# Binder design against a bacterial protein tyrosine phosphatase

The target is a bacterial protein tyrosine phosphatase.

Target sequence: MKKILFVCHGNICRSAMAEFIMKDLVKKEGMEDQFYIESAATSTEEIGNDIYPPAKQKLREKGVPFTRHYARQVTKKDYKLFDVILLMDANNQRNIKHIIPNNPDHKIHLLLDGKNIADPWYTDDFETAYQDILKGCQTWLDRLVWEK

Starting binder sequence: QRAADFYREMYAEDPEAVLVAYRRHLRWLRLEADPDDPEDRAKVAEKERQVRLHERAHRDPAALRALLRQ

The predicted pose of the binder on its target:
Amino acid sequence: MKKILFVCHGNICRSAMAEFIMKDLVKKEGMEDQFYIESAATSTEEIGNDIYPPAKQKLREKGVPFTRHYARQVTKKDYKLFDVILLMDANNQRNIKHIIPNNPDHKIHLLLDGKNIADPWYTDDFETAYQDILKGCQTWLDRLVWEK
Amino acid sequence: QRAADFYREMYAEDPEAVLVAYRRHLRWLRLEADPDDPEDRAKVAEKERQVRLHERAHRDPAALRALLRQ
């Protein structure tokens, strides 16, 4: 069982999209039972809220199934629970340290190595965010399947 | 403390973009809301409150400072 946590600022756009995109990828590969996938926020601003409506529209457009989402903040316990924690950008990297100050097991990474995934809440560009997230999810799925 | 950190990052990036994004979020919530669903009404009302908060912060330096201290 591989446990993955996606994290962004608010948990209504990028990390919520990543959660459902990865769930769809593992299901299509017949590996749904081998993965436990969640998402969370560094902030508290959107706690309890569903996926941002244009993010839902993008997921629908791409044929990615999703369910009612409840945004939550990342916790210290998440570090222990999850095998890998995947962040969207450099701001997430700075802000997660206020909650999880140390990364001794080297679990915390950017979803796209060396690249920020722009926040579509600001940019209004959900296609670019989707493509970046999909690329990162495919890369990490390959790593987790083949590297064990 | 944590709220203040992320508001500082948002406002340092592009203050006008902050307000535009909040207003856009409100428009989307209104479009999606079922007006007969109390949960949907509450979400719209909260986003309306947030839009007003950031509208004040955009116009009034004292309001902005108060927001950044949260």

All structures and outcomes here are computed predictions that have not been checked by experiment.

Design 1. The binder takes F6W, E9D, A21Q and R24M. Phe6 rests on the target's His9 and Ser43, Glu9 hydrogen-bonds to Asn95, and Ala21 touches Trp121. Arg24 pairs with the target's Asp124 and hydrogen-bonds to the backbone of Trp121 and Tyr122. Predicted binding is greatly reduced. The binder cannot be placed reliably; losing arginine's polar contacts is one possible cause.

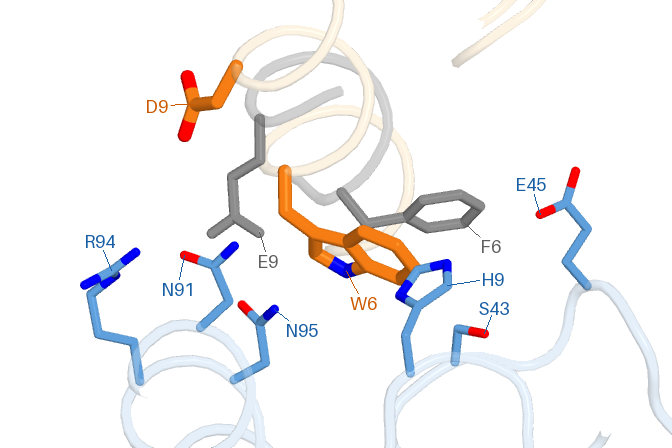
F6W and E9D, overlaid on the earlier pose near the target's His9, Ser43 and Asn95, with old side chains gray, new ones orange and target residues blue. Each close-up shows one of several predicted models, with close polar atoms joined by dashes; the text counts only contacts that most of the models share.

Design 2. A21R and E32T change the binder's second helix, where Ala21 touches the target's Trp121 and Glu32 meets Pro53 and forms a salt bridge with Lys56. This is a much poorer predicted binder, with no dependable pose. Arginine may crowd the space alanine fits, and threonine cannot keep the salt bridge.

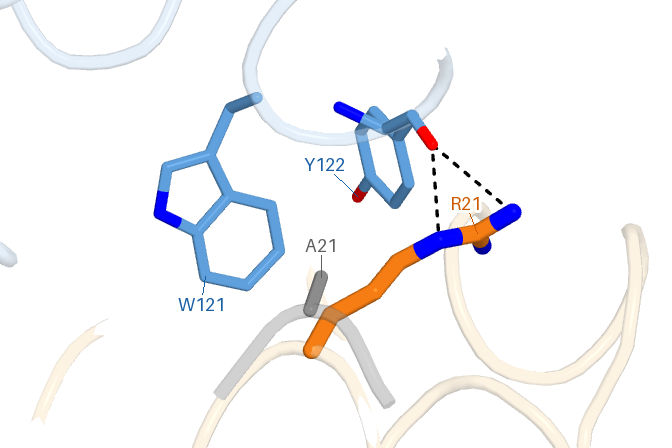
A21R beside the target's Trp121 and Tyr122.

Design 3. The swaps are F6R, M10L, R24H and E32K. In order, the old residues contact the target's His9 and Ser43; Trp121 and Tyr122; Asp124 and the nearby backbone; and Pro53 and Lys56. The set is expected to hurt badly. No clear binding mode emerges, perhaps because histidine lacks arginine's reach and the new lysine would face a like charge.

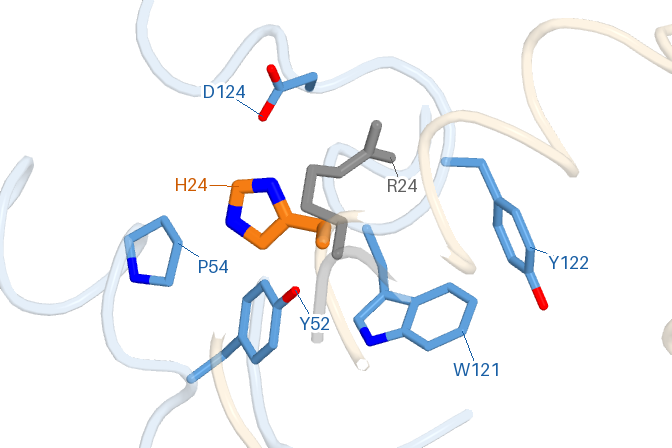
R24H near the target's Trp121, Tyr122 and Asp124.

Design 4. D5Q replaces an aspartate that grazes the target's His98, and W28F a tryptophan lying across Tyr52, Pro53, Pro54 and Gln57. Predicted binding drops sharply. Gln5 makes no lasting contact, and Phe28 reaches only the prolines. The binder's Tyr7 gains a hydrogen bond to Glu45, but other first-helix contacts with Ser43, Asn95 and Trp121 go. The smaller ring probably covers too little of its patch.

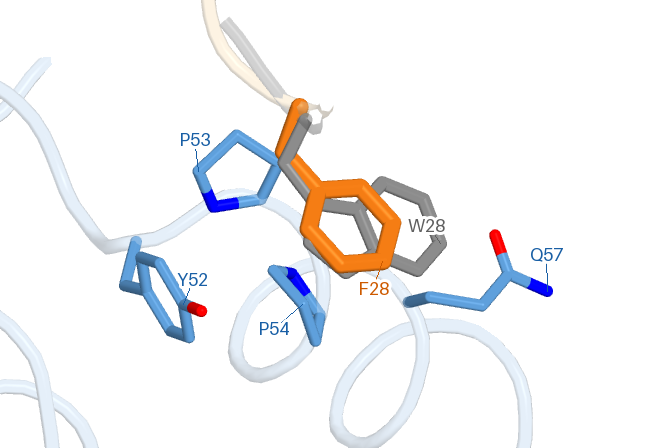
W28F with the target's Tyr52, Pro53, Pro54 and Gln57.

Design 5. R2I, E9L, M10L and K47L come together. The binder's Arg2 and Glu9 hydrogen-bond to the target's His98 and Asn95 respectively, Met10 lies on Trp121 and Tyr122, and Lys47 pairs with Glu46. The swaps are predicted to impair binding severely. The pose becomes uncertain, plausibly because hydrocarbon side chains cannot replace those polar links.

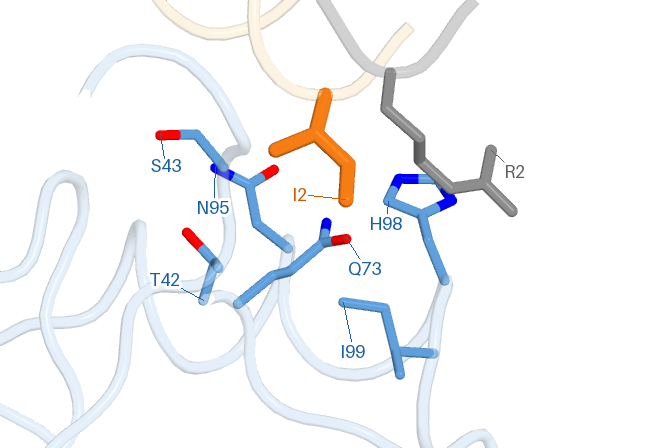
R2I near the target's Gln73, Asn95 and His98.

Design 6. A21L and Y22T alter neighbors that both touch the target's Trp121; Tyr22 also hydrogen-bonds to Glu45. Predicted binding is far weaker, and no trustworthy complex forms. Adding bulk at one position while removing a ring at the next may spoil the fit around the target's tryptophan.

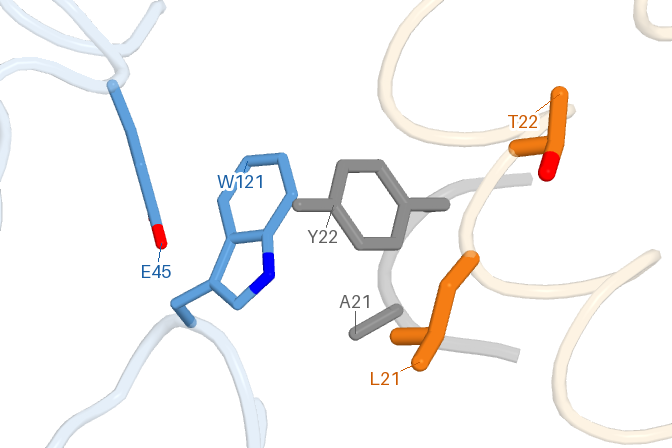
A21L and Y22T beside the target's Glu45 and Trp121.

Design 7. R24M and E39L replace the binder's salt-bridge partners for the target's Asp124 and Arg68, respectively. The result is a far poorer predicted binder. Its placement is unresolved, as in design 1, which shares R24M. Methionine is long but offers neither arginine's charge nor its hydrogen bonds to the target backbone.

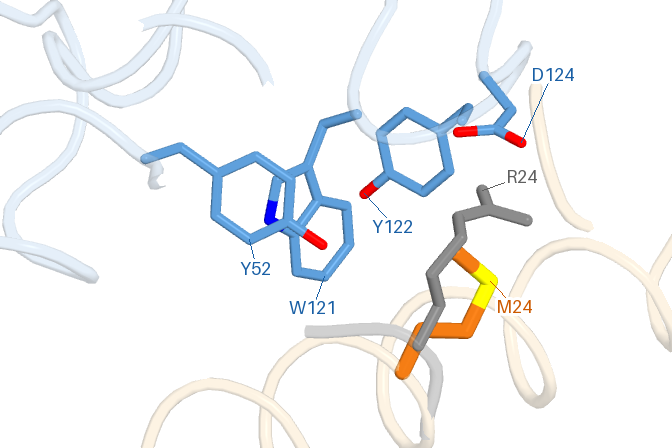
R24M near the target's Trp121, Tyr122 and Asp124.

Design 8. R2F changes the binder's contact with the target's His98, and W28I the ring spanning Tyr52, Pro53, Pro54 and Gln57. The pair is expected to hurt substantially. Phe2 settles against the target's His98 and Ile99, with a backbone hydrogen bond to Asn95. Ile28 misses Gln57, and the first helix trades contacts much as in design 4, suggesting that tryptophan's breadth helps seat the whole binder.

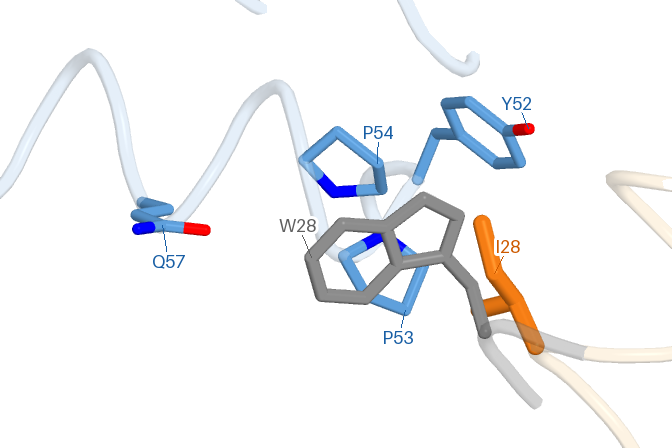
W28I with the target's Tyr52, Pro53, Pro54 and Gln57.

Design 9. The swaps are E9T and H25V. Glu9 hydrogen-bonds to the target's Asn95, while His25 leans on Tyr52 and hydrogen-bonds to Trp121. Predicted binding is greatly reduced, leaving no settled pose. Both replacements are short and beta-branched, which may cost reach and helix stability.

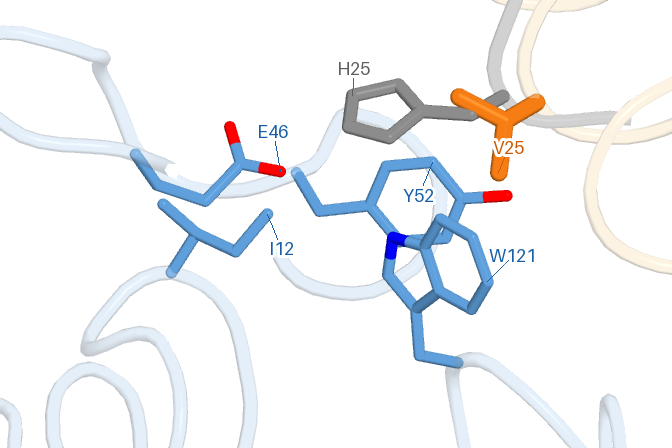
H25V near the target's Tyr52 and Trp121.

Design 10. F6Y and E9D change the first helix, where Phe6 meets the target's His9 and Ser43 and Glu9 bonds to Asn95. Predicted binding is improved, and this becomes the working design. Tyr6 adds contact with the target's Glu45. Asp9 keeps Asn95, touches Asn91 and forms a salt bridge with Arg94. The shorter acid seems well placed, though either swap could supply the gain; E9D is evidently not enough to rescue design 1.

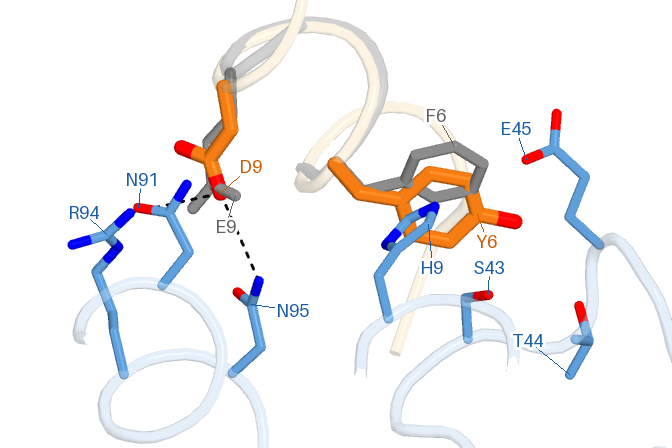
F6Y and E9D near the target's His9, Glu45, Arg94 and Asn95.

Design 11. D9R and E39Q replace binder acids that pair with the target's Arg94 and Arg68, respectively. This is a poorer predicted binder than the working design. Gln39 has no stable partner, and Arg9 lies against the target's Arg94. Repulsion there probably contributes, despite a new hydrogen bond from the binder's Tyr6 to Asp119.

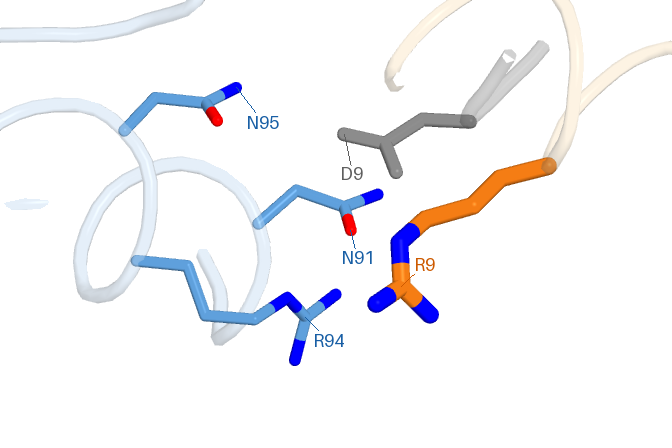
D9R near the target's Asn91, Arg94 and Asn95.

Design 12. Y22F removes the hydroxyl bonded to the target's Glu45, and E39S the acid paired with Arg68. Together they are expected to help, and both enter the working design. Phe22 stays on the target's Trp121, Ser39 makes no consistent contact, and the binder's Ala3 now touches Glu45. Asp9 loses its bond to Asn95. These contacts do not readily explain the gain, but both replaced polar groups appear dispensable.

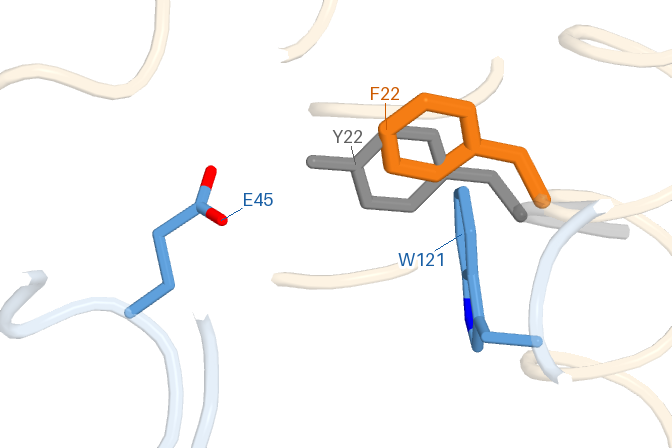
Y22F beside the target's Glu45 and Trp121.

Design 13. The binder takes Y6Q and R24Q. Tyr6 now touches the target's His9 and Asn91 and hydrogen-bonds to Asp119; Arg24 holds Asp124 and the Trp121 backbone. The swaps are predicted to impair binding heavily. No convincing pose remains, possibly because glutamine supplies neither the ring nor the charge.

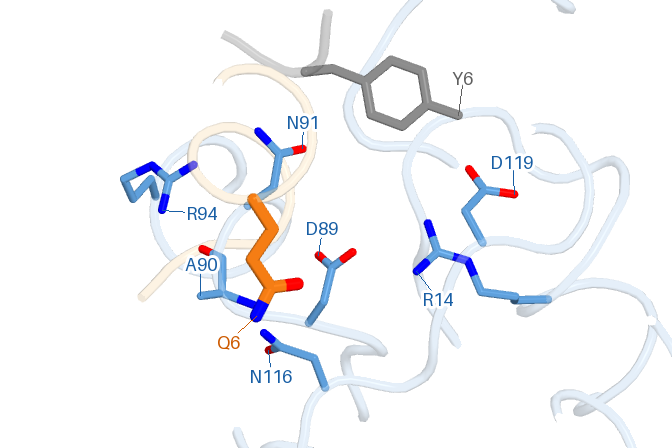
Y6Q, overlaid on the earlier pose, near the target's Asn91, Arg94 and Asp119.

Design 14. R2Q replaces an arginine touching the target's Asn95 and His98, and V18I a valine against Tyr122. Predicted binding is essentially unchanged, so the working design stays. Gln2 only brushes the target's Gln73 and Asn95, while Ile18 keeps Tyr122. The His98 contact seems to matter little.

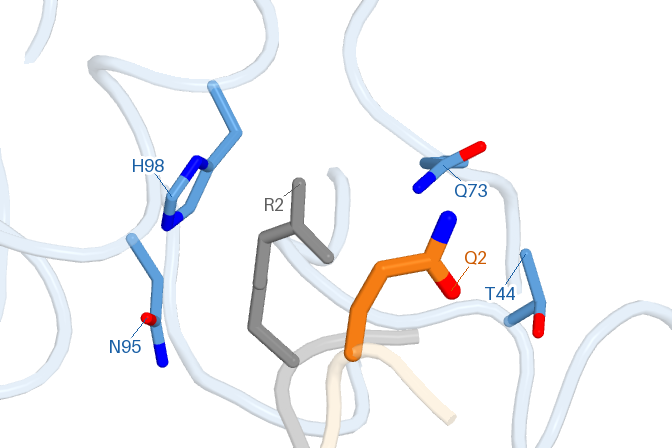
R2Q near the target's Gln73, Asn95 and His98.

Design 15. The swaps are R2H, A17K, S39E and K43R. Arg2 touches the target's Asn95 and His98, Ala17 meets Tyr122, Ser39 has no regular partner, and Lys43 rests on Asn49 near Arg68. This is a better predicted binder and becomes the working design. Arg43 adds a hydrogen bond to the target's Asn49, Lys17 keeps Tyr122, and His2 and Glu39 make little contact. The binder's Glu13 bonds to Tyr122, and Glu32 regains its salt bridge with Lys56. The added polar links may explain the gain, but no swap is isolated.

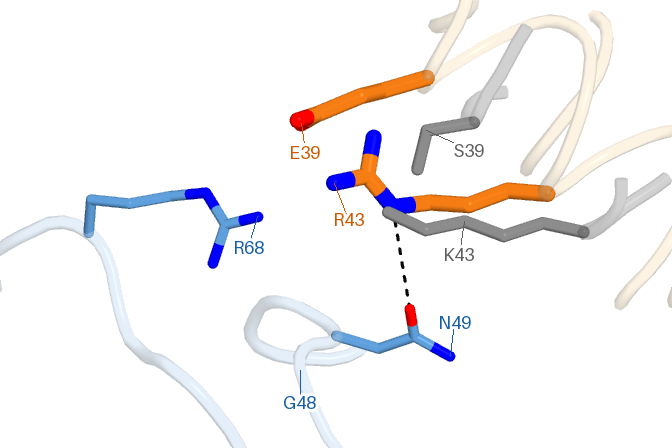
K43R and S39E near the target's Gly48, Asn49 and Arg68.

Design 16. R24D and E32Q change the residues paired with the target's Asp124 and Lys56, respectively. Predicted binding falls steeply, and the binder has no reliable placement. Neither salt bridge is possible now, and aspartate would likely be repelled by the target's Asp124.

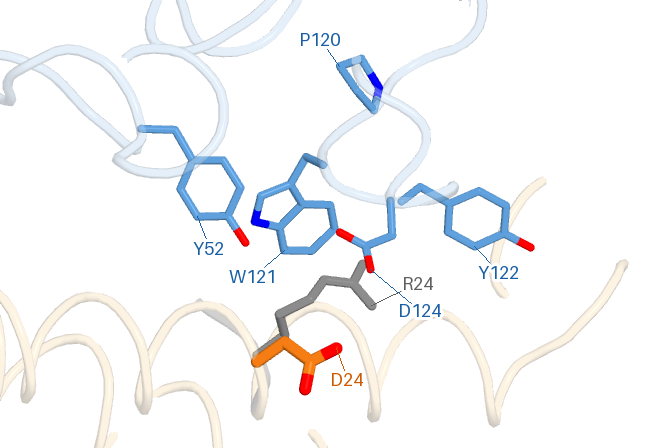
R24D, overlaid on the earlier pose, near the target's Trp121, Tyr122 and Asp124.

Design 17. M10V shortens a residue on the target's Trp121 and Tyr122, and H25Y enlarges one that touches Tyr52 and hydrogen-bonds to Trp121. The pair is expected to hurt considerably. Tyr25 reaches the target's Ile12 and Glu46 but loses the Trp121 hydrogen bond. The binder's Val10 and Tyr7 both miss Trp121, and Tyr6 leaves Asp119 for Tyr122. The new contacts apparently cannot offset a looser hold on the tryptophan.

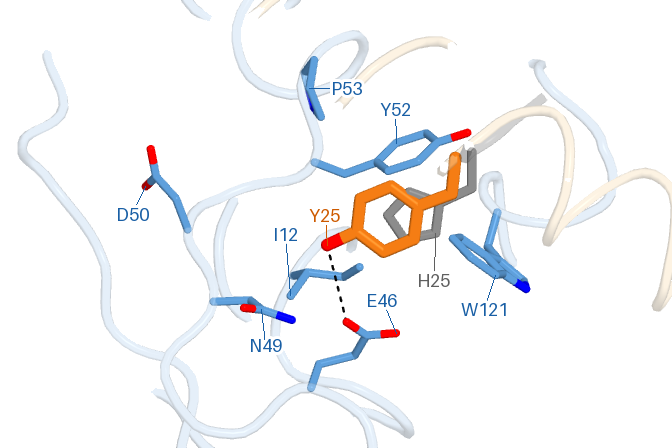
H25Y among the target's Ile12, Glu46, Tyr52 and Trp121.

Design 18. A3V replaces an alanine against the target's Glu45, and V18T a valine that now just grazes Trp121 and Tyr122. The outcome is a much poorer predicted binder. Val3 touches the target's Thr42 and Ser43 instead, Thr18 remains marginal, and the binder's Glu13 loses its bond to Tyr122. Valine may nudge the first helix, but the contacts do not explain so large a loss.

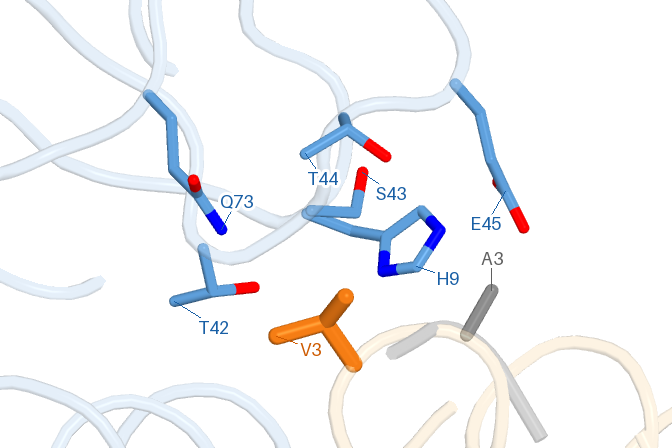
A3V near the target's Thr42, Ser43 and Glu45.

Design 19. The swaps are Y7R and R24L. Tyr7 hydrogen-bonds to the target's Glu45 and rests on Trp121, and Arg24 holds Asp124 and the Trp121 backbone. Predicted binding is strongly reduced. Arg7 forms a salt bridge with Glu45 but leaves Trp121, Leu24 makes only glancing contacts, and the binder's Glu13 releases Tyr122. The new charge pair probably cannot repay these losses.

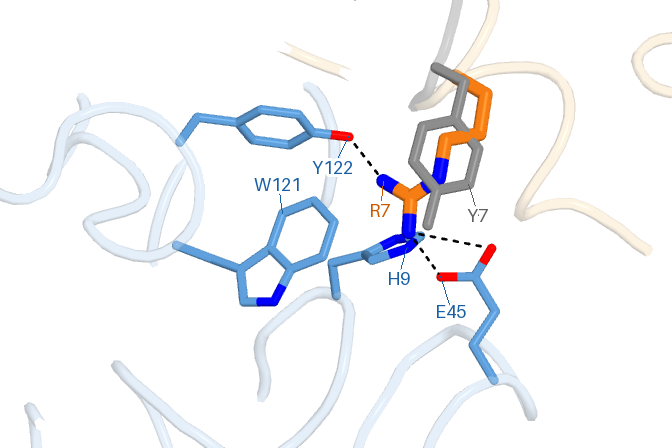
Y7R near the target's Glu45 and Trp121.

The best overall is design 15, a far better predicted binder than the start, with a confidently modelled interface. It carries R2H, F6Y, E9D, A17K, Y22F and K43R, with position 39 back at glutamate.

Final binder sequence: QHAADYYRDMYAEDPEKVLVAFRRHLRWLRLEADPDDPEDRARVAEKERQVRLHERAHRDPAALRALLRQ

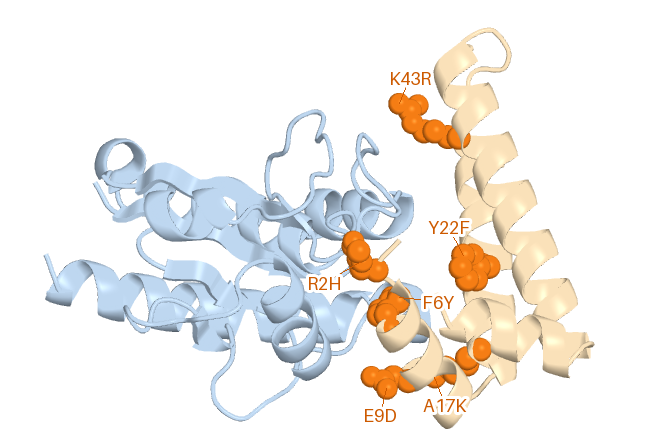
The final complex, with the target pale blue, the binder pale orange and side chains that differ from the start as orange spheres.

Because the swaps come in groups, preferences at single positions remain inferences. The predictions favor a binder that surrounds the target's Trp121 and Tyr122, using rings at positions 7 and 22, methionine at 10, a small residue at 21 and a hydrogen-bonding histidine at 25. They also favor a broad tryptophan at 28 over the target's Tyr52, Pro53, Pro54 and Gln57.

Around this core, the preferred binder matches the target's charges: Arg24 for Asp124, Asp9 for Arg94, Glu32 for Lys56 and Lys47 for Glu46. Its Tyr6 hydrogen-bonds to the target's Asp119, Glu13 to Tyr122 and Arg43 to Asn49. Binder positions 2 and 39 appear more forgiving.

The predictions argue most consistently against replacing the binder's Arg24, since every design that does so fares far worse. They also disfavor shrinking Trp28, enlarging Ala21 or Ala3, changing Met10 or His25, and giving up the acid at position 9 or 32.